Engineer: The target is a bacteriophage protein from Burkholderiaceae: MLPNRLNSRIADVICQTIAEERSAADTTSPAWRERCEVAQVAMFTDSDRRIFLSSIAHRRGEAAANALEQSADALRTQAIFKLARKPS

The starting nanobody, numbered sequentially, is: QVQLQESGGGLVQPGGSLRLSCAASGRTLSVYPSSWFRQAPGKEREFVATAFLFDDIAFYADSVQGRFTVSRDNAKNTVYLQMNSLKPEDTAVYYCAIGDSITDDSSSNYWGQGTQVTVSS

Analyst: All structures and binding effects here are computed predictions rather than measurements.

Engineer: Round 1 is F52N in CDR2, where the binder's ring rests against target C36, A39, Q40 and M43. Is it tolerated without loss of affinity?

Analyst: No, predicted affinity drops, and no reliable pose emerges. Small, polar asparagine probably covers this largely nonpolar patch poorly.

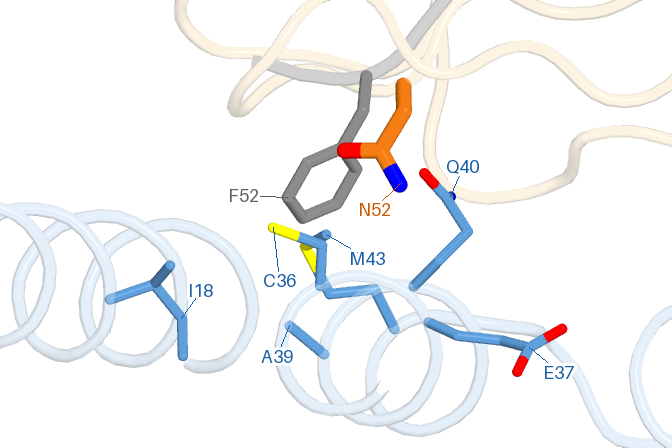
F52N near target C36, A39, Q40 and M43, with the old side chain gray, the new one orange and target residues blue. Only one of the repeated predictions is pictured each time, with dashes for its possible hydrogen bonds; a bond that most other predictions lack is treated as absent in the text.

Engineer: Round 2 combines S35G, T50A and S108G, one per CDR. S35 grazes target F44, T50 meets target Q40, and S108 has no steady partner. Does this strengthen the hold?

Analyst: No, modelled binding weakens, and the pose is uncertain. Trimming T50 may cost packing, but the substitutions cannot be judged separately.

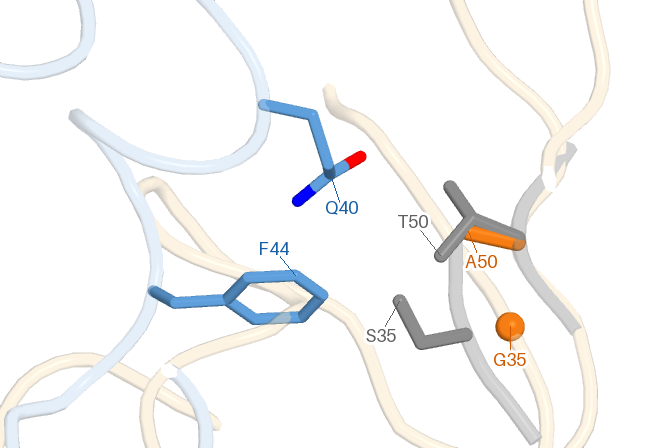
T50A and S35G, laid onto the earlier pose, beside target Q40 and F44.

Engineer: Round 3 tries S35R alone, at that CDR1 position beside target F44. How does it compare with the baseline?

Analyst: It is predicted to bind more weakly, with no dependable placement. Arginine may be too bulky here.

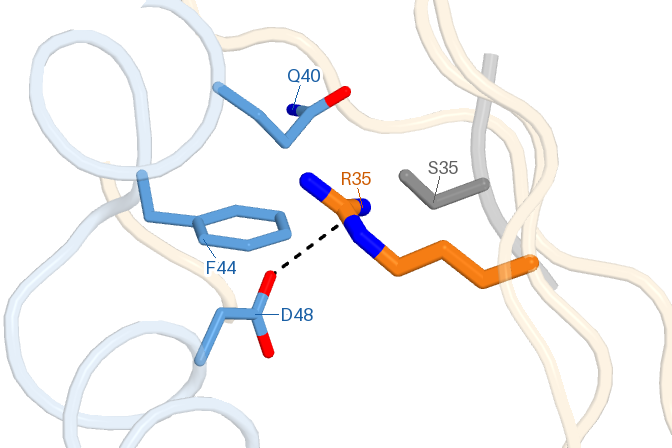
S35R with target Q40, F44 and D48.

Engineer: Round 4 makes V31I, I57V and S101G, again one per CDR. V31 brushes target C15, I57 lies against target R33 and C36, and S101 skims target T45. Are they tolerated?

Analyst: Yes, and predicted affinity even improves, making this the baseline. I31 still brushes C15, V57 keeps only C36, and G101 grazes target T45 and D48. Binder Y32 gains packing against C15, while T50 loses its packing against target Q40. These contacts single out no cause.

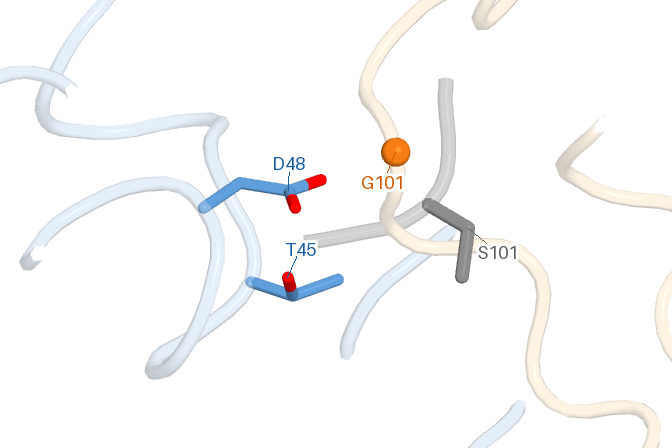
S101G near target T45 and D48, with the old binder laid onto the new pose.

Engineer: Round 5 is F54L. This CDR2 ring sits among target I18, A19, R22, W32 and C36. Does leucine strengthen binding?

Analyst: No, computed binding gets far weaker, without a trustworthy pose. Branched leucine may fit badly where a flat ring lay, which need not mean the ring is indispensable.

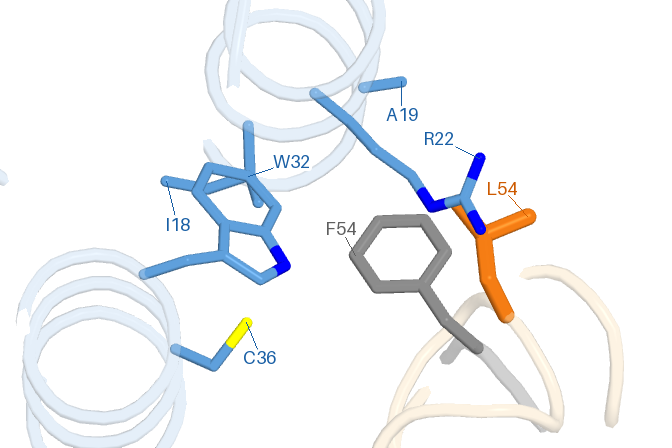
F54L among target I18, A19, R22, W32 and C36.

Engineer: Round 6 is D100A in CDR3, where aspartate lightly touches target S8, A11, M43, F44 and T45. How does this variant bind?

Analyst: Far more weakly than the baseline, by prediction, and its pose is unresolved. Such light contacts don't explain that; aspartate might support the loop's shape.

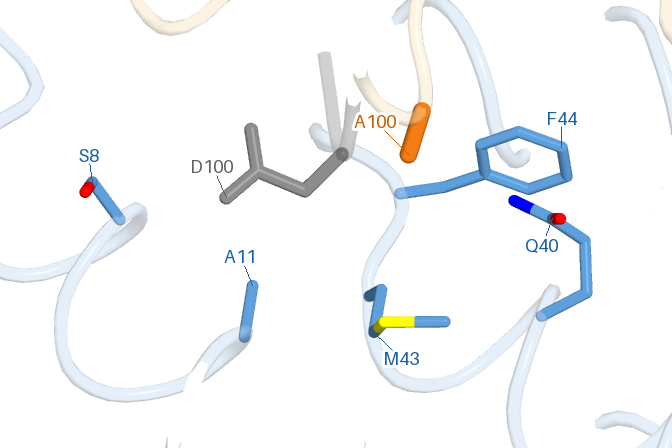
D100A near target S8, A11, M43 and F44.

Engineer: Round 7 is F59L, replacing a CDR2 ring lying along target R33, C36 and E37. Is affinity preserved?

Analyst: No, predicted affinity falls sharply. L59 meets target E37 and F52. Binder T50 gains a hydrogen bond to target Q40 and binder F52 reaches target I18, but F54 loses target I18 and C36, and W111 loses target D48. The ring at 59 may help seat its neighbours.

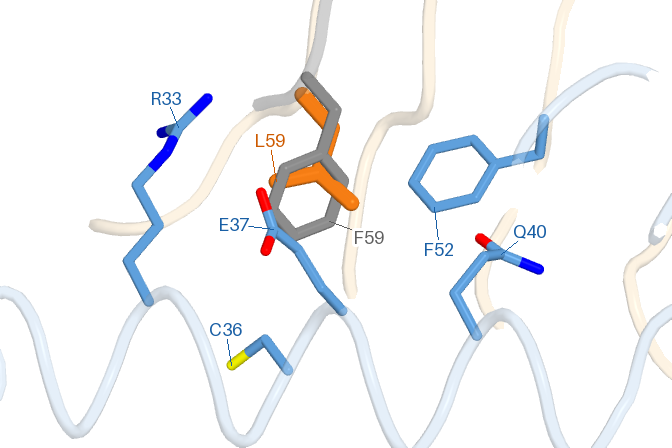
F59L with target R33, C36, E37 and F52.

Engineer: Round 8 is L53I, in CDR2 against target C15. Does it tighten the hold?

Analyst: Yes, modelled binding strengthens, and I53 joins the baseline. It keeps C15, while binder T50 regains packing against target Q40 and T103 hydrogen-bonds to target N7. Branching nearer the backbone may steady the loop.

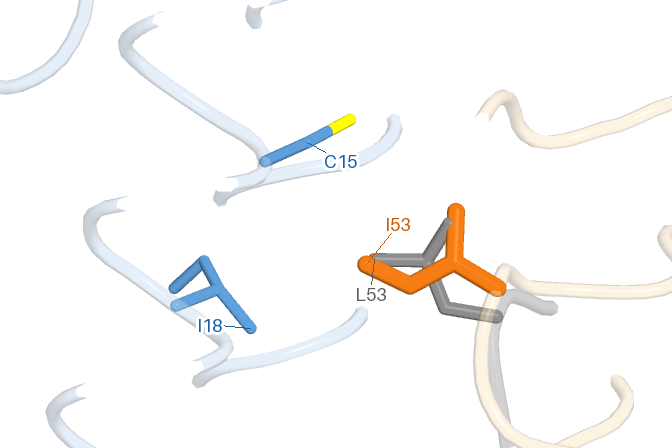
L53I beside target C15 and I18.

Engineer: Round 9 is A97R at the base of CDR3, where alanine just reaches target D48. Describe its binding relative to the baseline.

Analyst: It is predicted to bind far more tightly and is carried forward. R97 packs against D48 and forms a salt bridge, although the T103 hydrogen bond disappears. Arginine's reach and positive charge likely suit this carboxylate.

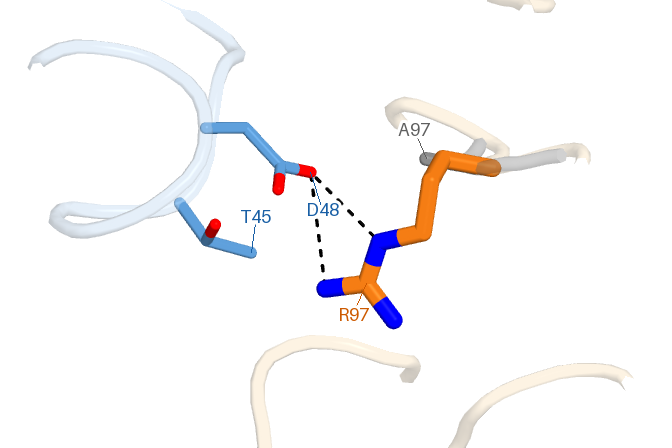
A97R beside target T45 and D48.

Engineer: Round 10 combines R97A, D100N and G101S in CDR3. R97 pairs with target D48; the others skim target N7, S8 and A11. Are they tolerated?

Analyst: No, much of the computed affinity is lost, and no convincing pose remains. Alanine cannot form the salt bridge, though the other substitutions may also hurt.

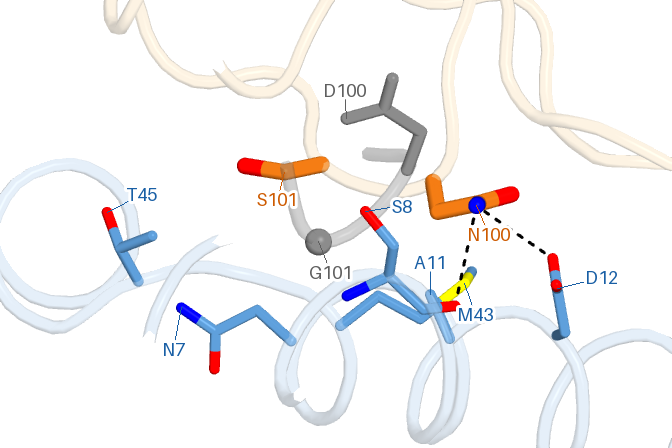
D100N and G101S near target N7, S8 and A11.

Engineer: Round 11 makes F54I, F59Y and G101T. The rings occupy the patches around target W32 and E37 respectively, and G101 brushes target N7. Does binding strengthen?

Analyst: No, it is expected to be far weaker, with an uncertain pose. Added branching or tyrosine's hydroxyl could crowd the interface, but neither is isolated.

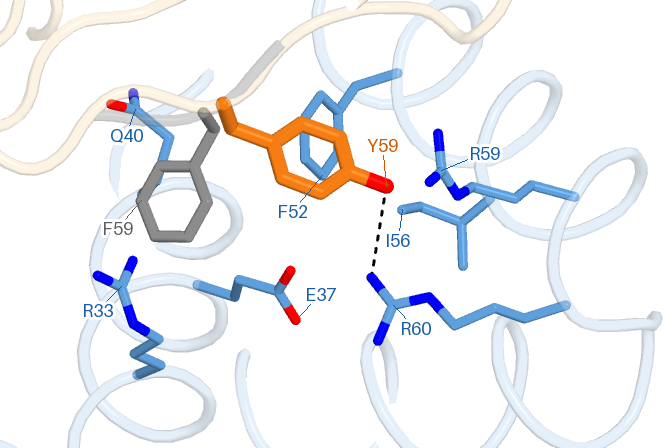
F59Y near target R33, E37, Q40 and F52.

Engineer: Round 12 is T50H. This CDR2 threonine now both packs against and hydrogen-bonds to target Q40. How does histidine compare?

Analyst: Predicted binding is far weaker, and the binder cannot be placed reliably. The ring is probably too large to reproduce threonine's close fit.

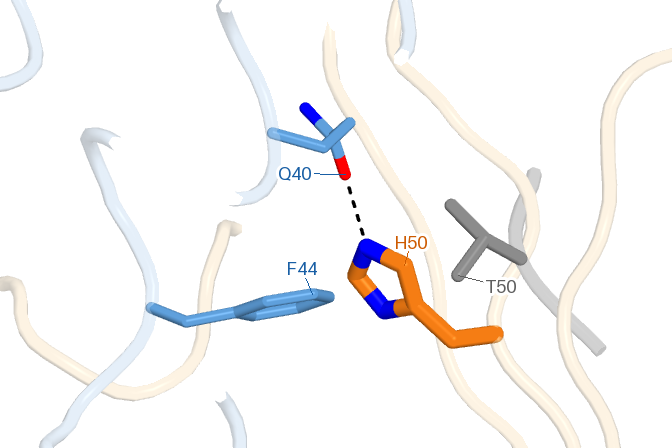
T50H beside target Q40 and F44.

Engineer: Round 13 brings I31H, F54G and D104E. I31 grazes target C15, F54 fills the patch around target W32, and D104 in CDR3 rests on target T45. Are they tolerated?

Analyst: Yes, with predicted affinity about unchanged, so the baseline stays. G54 has no steady contact, H31 still grazes C15, and E104 keeps T45 but nears the like-charged target D46. Binder Y32 and D56 gain packing against target C15 and T27 respectively, and N109 hydrogen-bonds to target S47. These gains may offset the missing ring, or glycine may avoid a misfit that branched residues cause.

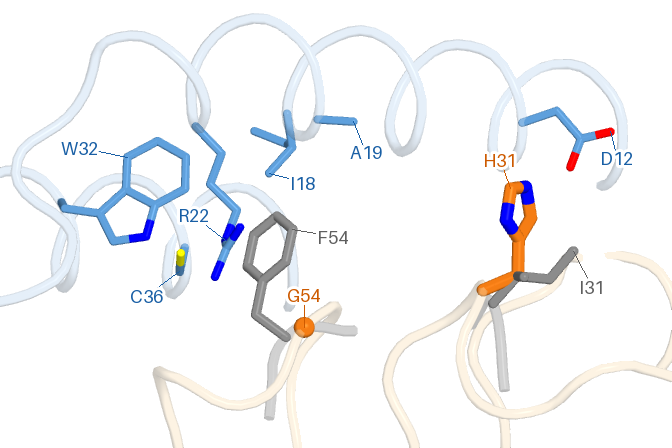
F54G and I31H with target D12, I18, R22 and W32.

Engineer: Round 14 combines R97A, D100A and D104P, whose old side chains meet target D48, the area around S8, and T45 respectively. Does this strengthen the hold?

Analyst: No, modelled binding is far weaker. The pose shifts: A97 and P104 lack steady partners, while A100 meets target M43 and makes a backbone hydrogen bond to target Q40. Binder framework residues F37 and F47 lose contacts. A lost salt bridge and a reshaped CDR3 could both contribute.

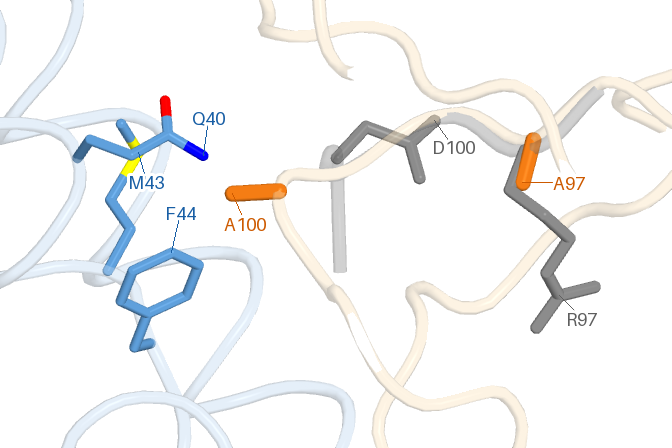
D100A and R97A near target Q40, M43 and F44, with the old binder laid onto the new pose.

Engineer: Round 15 makes F52M, F59T and I102Q. Both binder rings touch target C36 and Q40, among others, and I102 in CDR3 skims target S8. How does it bind?

Analyst: Far more weakly than the baseline, in the prediction. M52 keeps C36 and Q40 but loses target I18, A39 and M43; T59 and Q102 make only glancing contacts. Binder A58 loses its backbone hydrogen bond to target R33. Reduced aromatic packing is a plausible cause.

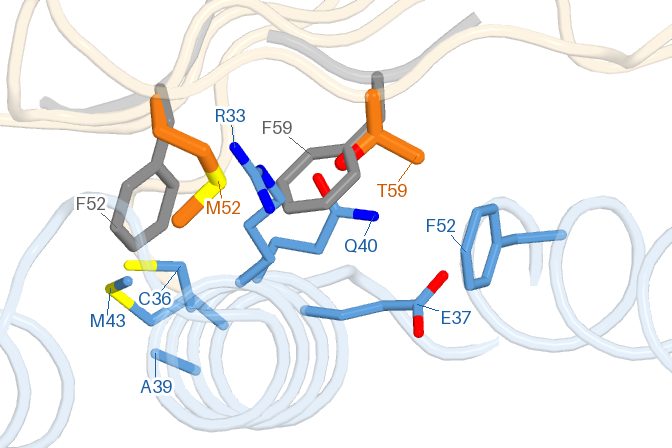
F52M and F59T with target R33, C36, A39, Q40 and M43.

Engineer: Round 16 is F59H alone, where phenylalanine spans target R33, C36, E37 and Q40. Is it tolerated?

Analyst: No, predicted affinity is lower. H59 retains only E37, suggesting that a smaller, more polar ring cannot cover this stretch of helix.

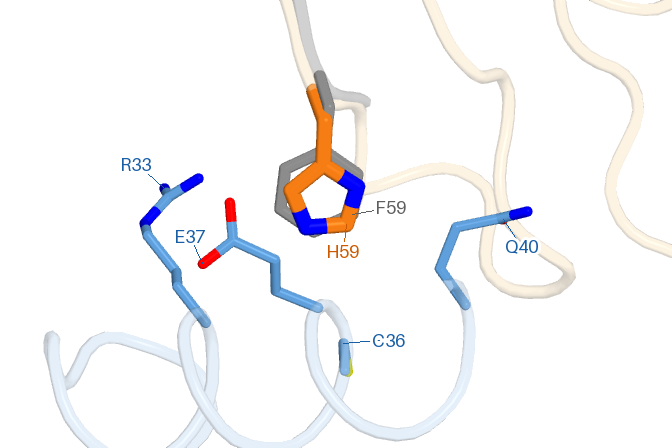
F59H beside target R33, C36, E37 and Q40.

Engineer: Round 17 combines S35T, F59Y and G99R. S35 brushes target Q40 and F44, F59 spans that same stretch, and G99 in CDR3 grazes target A11 and M43. Does binding improve?

Analyst: No, computed binding is far weaker, with no credible pose. Each substitution adds bulk, so crowding is possible, but tyrosine's own effect is unknown.

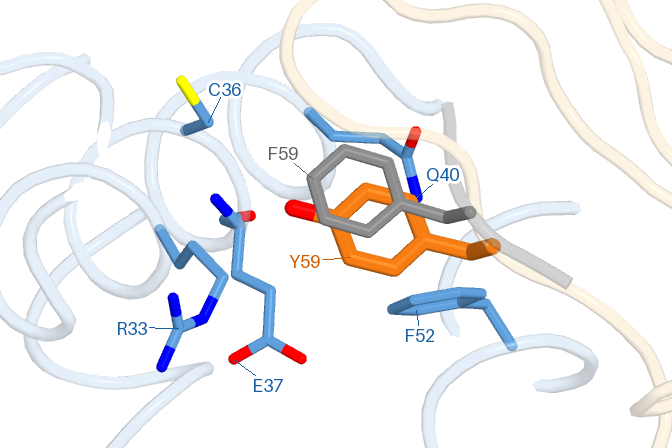
F59Y with target R33, C36, E37 and Q40.

Engineer: Round 18 is F59Q, again replacing the ring over target R33, C36, E37 and Q40. How does it compare with the baseline?

Analyst: It is predicted to bind more weakly. Q59 makes only faint contacts, binder F54 loses C36, and A58 loses its hydrogen bond to R33. Flexible, polar glutamine probably braces CDR2 less well.

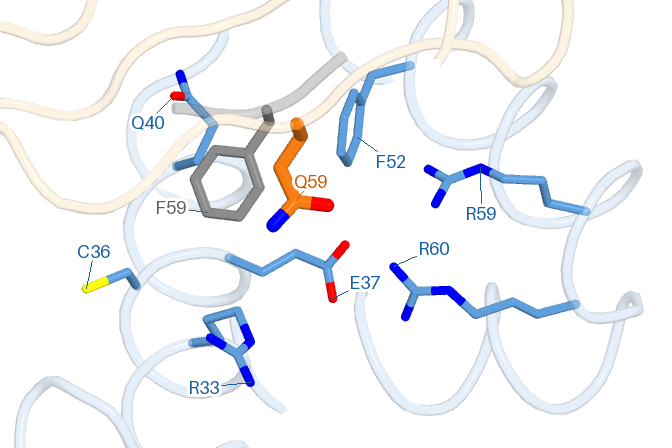
F59Q near target R33, E37, F52, R59 and R60.

Engineer: Which design is best overall?

Analyst: The round 9 design, carrying V31I, L53I, I57V, A97R and S101G, is predicted to bind far better than the start: QVQLQESGGGLVQPGGSLRLSCAASGRTLSIYPSSWFRQAPGKEREFVATAFIFDDVAFYADSVQGRFTVSRDNAKNTVYLQMNSLKPEDTAVYYCRIGDGITDDSSSNYWGQGTQVTVSS

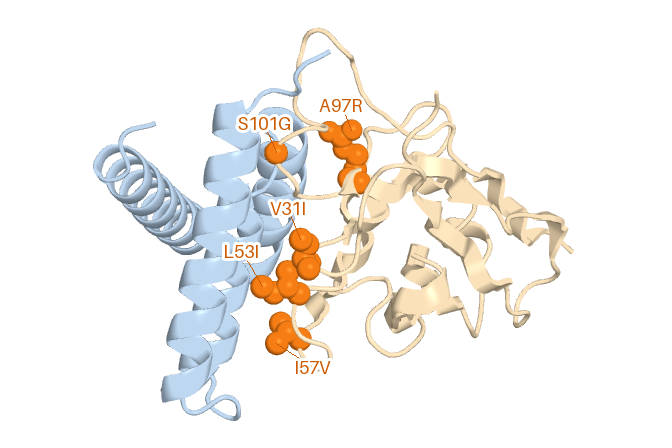
The final complex, with the target pale blue, the binder pale orange and the changed side chains as orange spheres.

Engineer: What does this target want from a binder?

Analyst: The predictions favor phenylalanines at binder positions 52 and 59 against the target helix bearing C36 and Q40, and arginine at 97 to pair with target D48. They also favor isoleucine at 53 beside target C15, compact threonine at 50 to hydrogen-bond with Q40, and aspartate at 100 despite its light contacts. Position 54 suits phenylalanine, though glycine is tolerated alongside other substitutions. They argue against leucine at 54, bulky residues at 35 and 50, and smaller or more polar replacements at 52 and 59.